# Nanobody design against a Lactobacillales DUF2922 protein

The target was a DUF2922 domain-containing protein from Lactobacillales.

Target sequence: MRVLCLIEKVEGNQITLYNPETQNNITLSVPDDEIDIYESALKEAEDESLFVDGFNEPAFALVYYDTETENISFEGE

Starting nanobody: QLQLVESGGGLVQAGGSMRLSCAASRNINTYSVGWHRQAPGKQRELVAKIFARVAKYADSVKGRFTISRDNTKNTVYLQMNSLKVEDTAVYYCAAYDYPAGEEYWGQGTQVTVSS

Backbone model:
């Protein structure tokens, strides 16, 4: 099952997700070559100068988390 | 189908406060929820939105408005303080399901700020 989670923190090669379904945090290790992608997503979401008039635009750092495989992805498949 | 019902609007003096509520017909924990407003002769604008525990605000309301949620009641609130005549508008609650690409809108509630 895949759940849309919020990226809350990136430290070294670990990311902290918040799962809104369970209301719990999950800490995962990610490959070193993916760290920049997650850091960029978090920084863009925290940049208040990019607030846009678009309710349906993702202004949050979001990833899909697969509860069975523990894989994460930016796409919903 | 998700249904959203706004309440709490009305007439208030400038400088006053008002709290709007958006009650959902089912669990919305995984939705992005936002408040929009439309003043006469103007385009509808996003005022605030919340996903999980992160909230974002339009510059025009920062420091004055607070969006919050109570997941046990399937309800999202907009606390509006230090109200100005310019805040007069119909306020709409909307929810967005990112996985499905679906959005849902309430019918709106009128807020009128008198000088």
């Amino acid at each position: 099952m895949r759940v849309l989670c919020l990226i809350e923190k990136v430290e070294g090669n670990q990311i902290t997700l918040y799962n809104p379904e369970t209301q719990n945090n999950i800490t995962l290790s990610v490959p070193d070559d993916e760290i920049d992608i997650y850091e960029s997503a978090l920084k863009e979401a925290e940049d208040e100068s990019l607030f846009v008039d678009g309710f349906n635009e993702p202004a949050f750092a979001l990833v899909y988390y697969d509860t069975e495989t523990e894989n994460i992805s930016f796409e919903g498949e | 189908q998700l249904q959203l019902v706004e309440s709490g609007g009305g007439l208030v003096q400038a400088g006053g406060s008002m709290r709007l509520s958006c009650a959902a017909s089912r669990n919305i924990n995984t939705y992005s929820v936002g408040w929009h407003r439309q003043a006469p002769g103007k385009q509808r604008e996003l005022v605030a939105k919340i996903f999980a525990r992160v909230a974002k605000y339009a510059d025009s309301v920062k420091g004055r408005f607070t969006i919050s949620r109570d997941n046990t009641k399937n309800t999202v609130y907009l606390q509006m303080n230090s109200l100005k005549v310019e805040d007069t508008a119909v306020y709409y609650c909307a929810a967005y399901d990112y996985p499905a690409g679906e959005e849902y809108w309430g019918q709106g509630t009128q807020v009128t700020v008198s000088s």

All structures and binding effects described here were computed, not measured.

## The CDR1 and CDR3 edges

Step 1 was T30N + Y96H + G101N. In the binder, Thr30 lay against target Pro20 and Glu21, Tyr96 lay against target Phe55 and Asn56, and Gly101 had no stable partner. The predicted interface was better than the starting one, and this design became the incumbent, the base for further swaps.

Asn30 kept only target Glu21, while His96 and Asn101 made no lasting contact. The binder let go of target Phe55, and its Phe51 reached target Pro20. These changes did not clearly explain the gain.

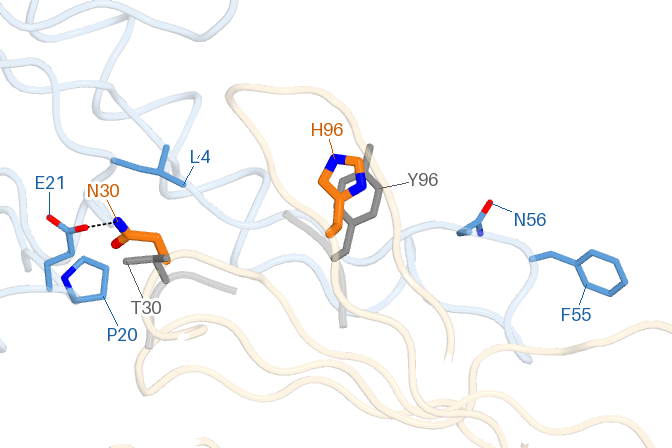
T30N and Y96H near target Pro20, Glu21, Phe55 and Asn56, with old side chains gray, new ones orange and target residues blue. Throughout, dashed lines are the polar contacts of just the one model drawn; the text follows the consensus of the predictions, so the two can differ.

## The hydrophobic patch

Step 2 was S32P + A52K + Y98F. Ser32 grazed target Phe60, Ala52 sat on target Tyr18, and Tyr98 covered target Leu4 and Leu62. After these swaps, predicted affinity was far lower, and no reliable pose emerged. Lysine may have been too long and charged for its spot, or proline may have distorted CDR1.

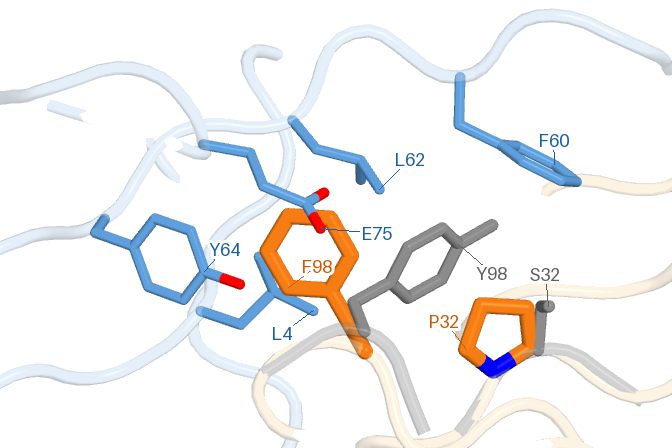
Y98F and S32P, overlaid on the incumbent's pose, near target Leu4, Phe60 and Leu62.

Step 3 was K49I + F51I + Y98N. Lys49 formed a salt bridge with target Glu57 and touched Pro58 and Phe60. Binder Phe51 nestled among target Leu4, Leu6, Pro20, Phe60 and Leu62, sharing Leu4 and Leu62 with binder Tyr98. With these swaps, affinity was expected to fall sharply. The binder could not be placed with confidence, plausibly because it had lost both aromatic cover and a charge pair.

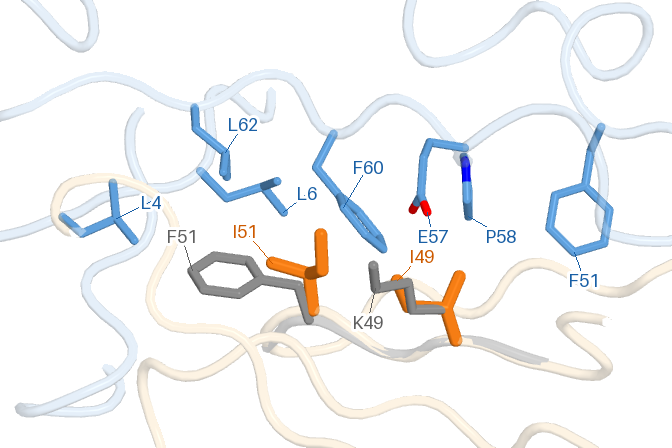
F51I and K49I, overlaid on the incumbent's pose, near target Leu6, Glu57 and Phe60.

## The target's loops and the rim

Step 4 was A52L + K56G + Y98L. Lys56 hydrogen-bonded to the backbone of target Ala45 and Ala59 and leaned on Pro58 and Phe60. Ala52 met target Tyr18, and Tyr98 met target Leu4 and Leu62. When these swaps were applied, modelled binding went down steeply, leaving no dependable pose. Glycine could not replace lysine's side-chain hydrogen bonds, which was one possible cause.

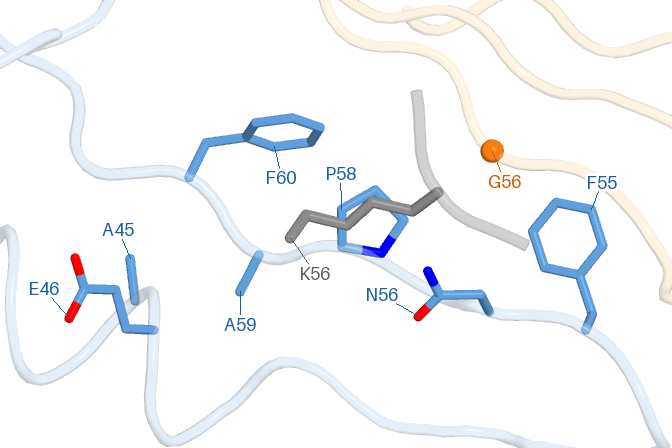
K56G near target Ala45, Pro58, Ala59 and Phe60.

Step 5 was N30T + P99E + N101D. Asn30 touched target Glu21, Pro99 skimmed target Tyr64, and Asn101 had no partner. The predicted consequence was that binding held about level, so the incumbent stayed. Thr30 still met target Glu21, Glu99 only brushed target Arg2 and Tyr64, and Asp101 remained free. The new charges seemed too peripheral to matter.

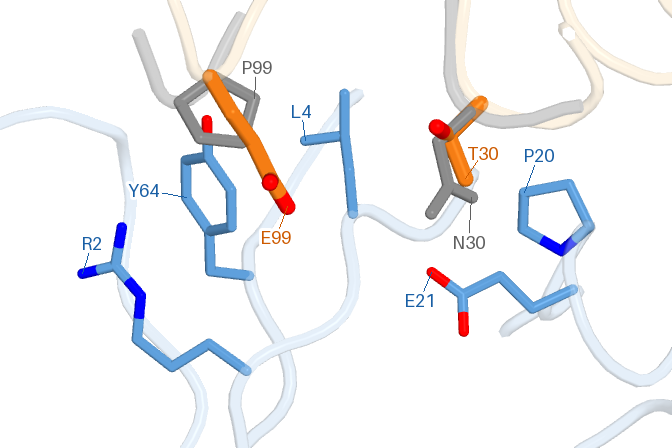
N30T and P99E near target Arg2, Glu21 and Tyr64.

Step 6, A52I + K56V + P99M, altered the residues facing target Tyr18, the Ala45 and Ala59 backbone, and Tyr64, respectively. Under these swaps, computed binding was far worse and the pose uncertain. Valine offered no side-chain hydrogen bond, and isoleucine may have crowded target Tyr18.

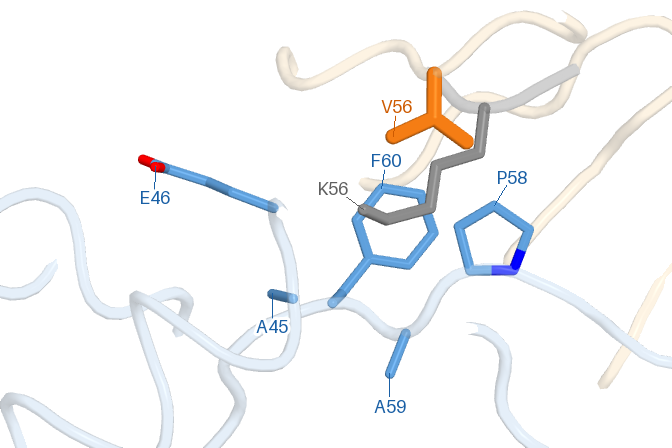
K56V near target Ala45, Ala59 and Phe60.

## CDR2 and its neighbours

Step 7 was F51V + R53Y + Y98N. Binder Phe51 and Tyr98 covered the hydrophobic patch, while Arg53 paired with target Glu8, rested on Tyr18 and hydrogen-bonded to Asn25. The predicted interface was far poorer than the incumbent's, with no trustworthy pose. As in step 3, smaller side chains probably left the target's leucines poorly covered.

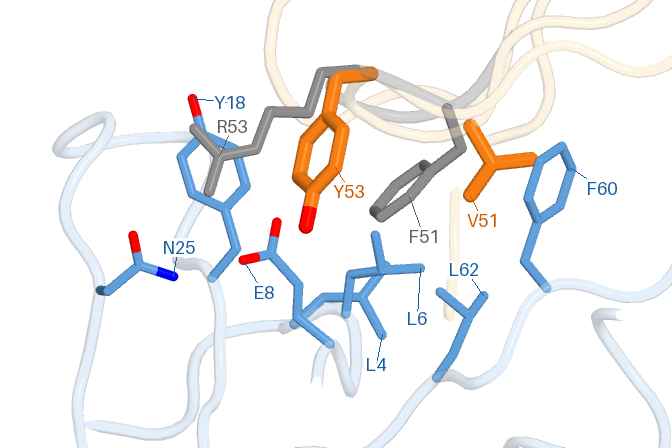
F51V and R53Y, overlaid on the incumbent's pose, near target Leu6, Glu8, Tyr18 and Asn25.

Step 8 was N29V + F51M + A52W. Asn29 grazed target Pro20, Glu21 and Gln23, binder Phe51 filled the patch, and Ala52 met target Tyr18. After the swaps, modelled affinity was much lower.

The pose shifted. Met51 kept only target Phe60 and Leu62, while Trp52 spread over target Leu4, Cys5, Leu6, Tyr18, Pro20 and Leu62. Val29 had no partner, and Asn30 lost target Glu21. Tryptophan apparently took over much of phenylalanine's place at the cost of the overall fit.

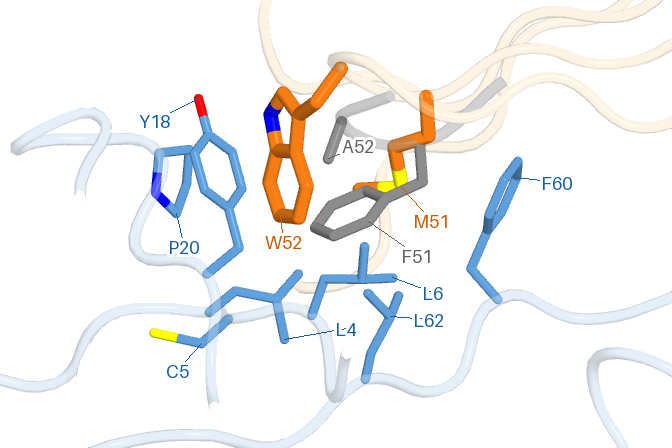
A52W and F51M near target Leu4, Leu6, Tyr18 and Phe60.

Step 9 was A52I + K56M + P99V, again at the residues facing target Tyr18, the Ala45 and Ala59 backbone, and Tyr64. Affinity was expected to drop steeply, and no convincing pose was found. Methionine had roughly lysine's length without its amine, which suggested that reach was not enough, although Ile52 could also have been responsible.

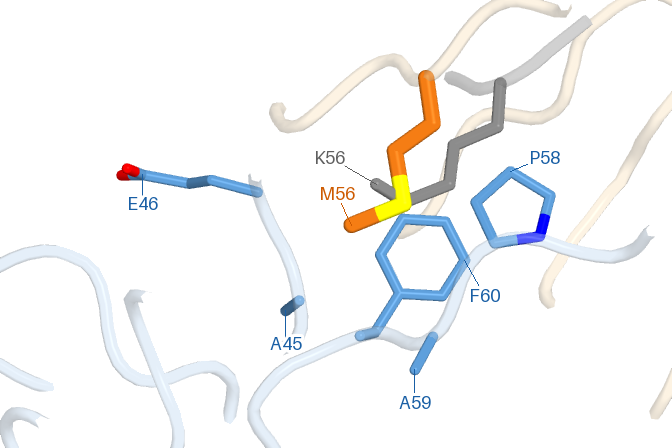
K56M near target Ala45, Ala59 and Phe60.

Step 10 was N30V + S32A + P99E. Asn30 lay on target Glu21, while Ser32 and Pro99 lightly touched target Phe60 and Tyr64, respectively. With these applied, predicted binding went down. Val30 and Glu99 kept the same partners, and Ala32 had none. The contacts explained little, though a nonpolar valine may have suited the target's glutamate poorly.

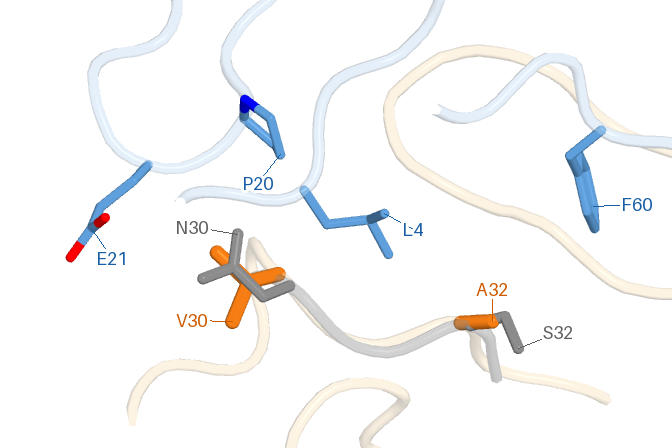
N30V and S32A near target Glu21 and Phe60.

## The target's strands

Step 11 was N30S + I50M + R53W. Asn30 touched target Glu21, Ile50 grazed target Phe60, and Arg53 engaged target Glu8, Tyr18 and Asn25. The computed consequence was improved binding, and all three swaps entered the incumbent.

Trp53 gave up the salt bridge and hydrogen bond to lie across target Leu6, Glu8 and Tyr18. Ser30 and Met50 kept their predecessors' contacts, and Lys49 lost target Pro58. A broad ring extending the hydrophobic contact was the likeliest reason, though it was not tested alone.

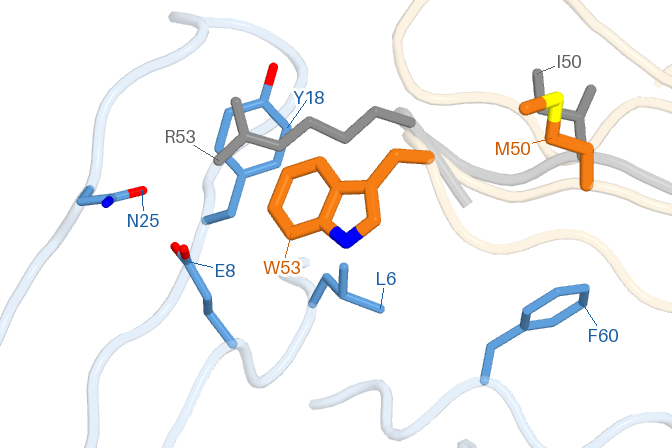
R53W and I50M near target Leu6, Glu8, Tyr18 and Phe60.

Step 12 was N29S + F51L + Y98W. Asn29 brushed target Pro20 and Gln23, and binder Phe51 and Tyr98 still covered the patch. Under these swaps, predicted binding was much worse, with no settled pose. Both core replacements were hydrophobic, so shape probably mattered too.

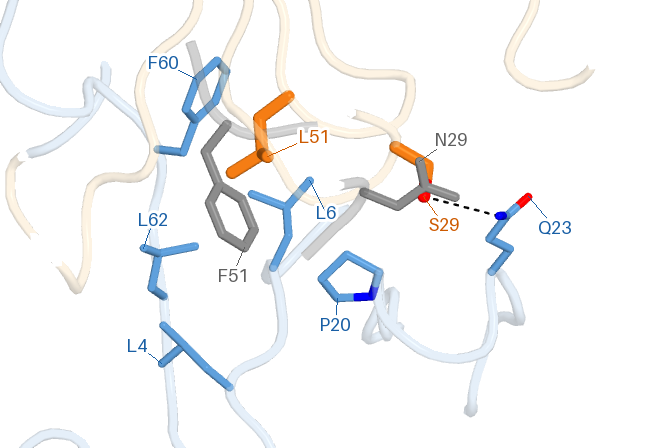
F51L and N29S, overlaid on the incumbent's pose, near target Leu4, Pro20, Gln23 and Phe60.

## The periphery and the CDR2 face

Step 13, S32A + G34E + A100T, changed three binder residues that had no lasting target contact. The predicted interface was better than the incumbent's, and the swaps were carried forward. The new residues made no stable contact either, so contacts did not explain the gain. An effect on loop shape was possible.

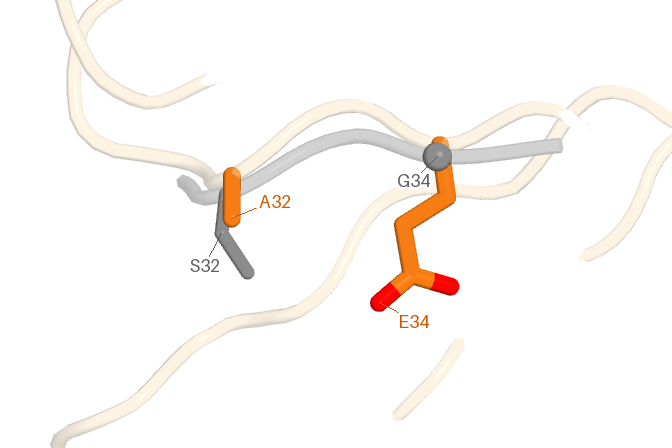
S32A and G34E, with no target residue close enough to draw.

Step 14 was K56Y + A58V + P99L. Lys56 now hydrogen-bonded to the backbone of target Ala45, Asp47 and Ala59 and lay along Glu48, Ser49, Leu50 and Phe60. Binder Ala58 grazed target Leu50, and Pro99 rested on target Tyr64. After the swaps, computed affinity was far lower.

Tyr56 touched only target Pro58, Val58 had no partner, and binder Tyr57 lost its backbone bond to target Glu48. Leu99 added target Val3 and Leu4, and binder Lys49 and Lys62 gained salt bridges, but these apparently could not make up for the backbone hydrogen bonds.

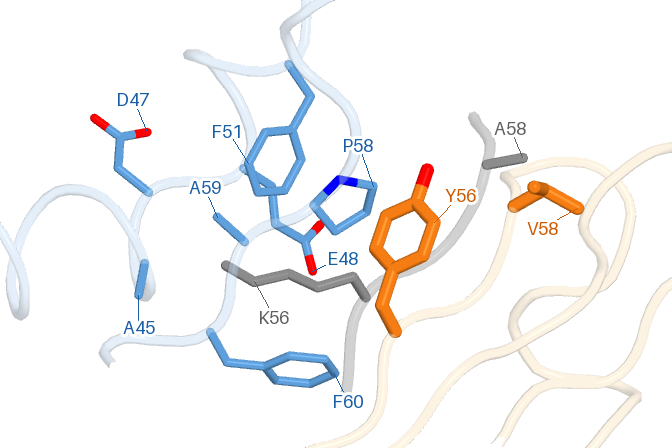
K56Y and A58V near target Ala45, Asp47, Pro58 and Ala59.

Step 15 was W53R + T100S + N101R. Trp53 covered target Leu6, Glu8 and Tyr18, while binder Thr100 and Asn101 were free. With these swaps, affinity was expected to decrease. Arg53 regained its bonds to target Glu8 and Asn25 but did not reach Leu6. The other two positions stayed out of contact, which strengthened the case for tryptophan over the salt bridge.

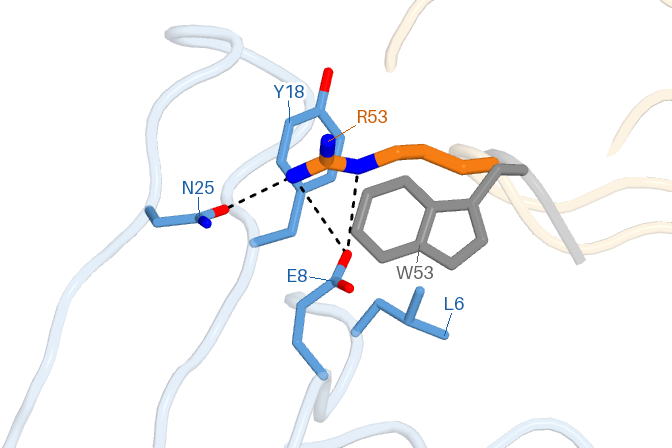
W53R near target Leu6, Glu8, Tyr18 and Asn25.

Step 16 was F51I + W53M + Y98W. Binder Phe51 and Tyr98 lay on the patch, and Trp53 on target Leu6, Glu8 and Tyr18. When the swaps were applied, modelled binding fell sharply and the pose became unreliable. Changing all three rings probably spoiled the fit to the target's strands.

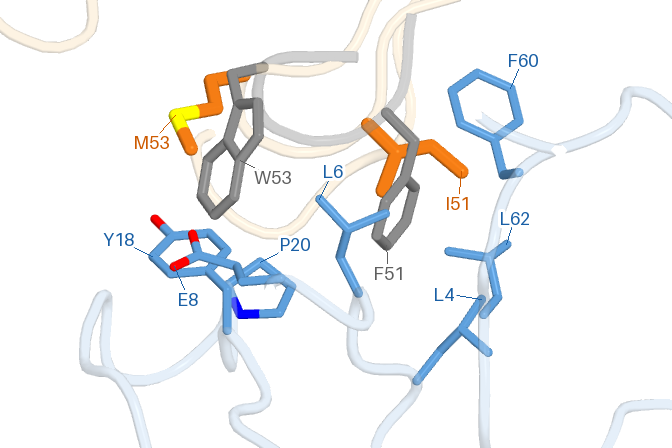
F51I and W53M near target Leu4, Leu6, Tyr18 and Phe60.

## The whole interface

The best design came from step 13 and was predicted to bind far better than the start, with a confidently modelled interface. Relative to the start, it carried T30S + S32A + G34E + I50M + R53W + Y96H + A100T + G101N.

Final nanobody: QLQLVESGGGLVQAGGSMRLSCAASRNINSYAVEWHRQAPGKQRELVAKMFAWVAKYADSVKGRFTISRDNTKNTVYLQMNSLKVEDTAVYYCAAHDYPTNEEYWGQGTQVTVSS

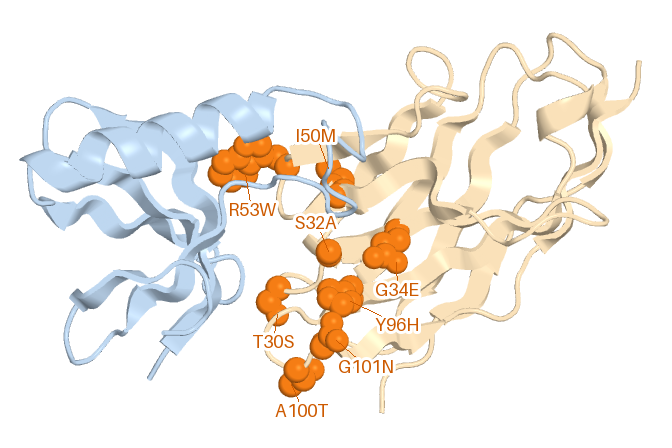
The final complex, with the target pale blue, the binder pale orange and side chains that differ from the start as orange spheres.

The predictions favored an interface led by CDR2, with aromatic side chains on the target's hydrophobic face. Binder Phe51 sat among target Leu4, Leu6, Pro20, Phe60 and Leu62, Trp53 covered target Leu6, Glu8 and Tyr18, and Tyr98 from CDR3 met target Leu4 and Leu62. Alongside them, a small Ala52 fitted against target Tyr18, and Val54 against target Leu6 and Phe60.

They also favored a polar anchor, with binder Lys56 donating hydrogen bonds to the target backbone and Tyr57 pairing backbone to backbone with target Glu48 and Leu50. At the rim, small polar residues suited binder position 30, beside target Glu21.

The changes to avoid were an aliphatic residue at binder position 51, bulk at 52, and the loss of Lys56 or Tyr98. Every design with one of these was predicted to bind far worse, although each came with other swaps, so their separate costs remained unknown.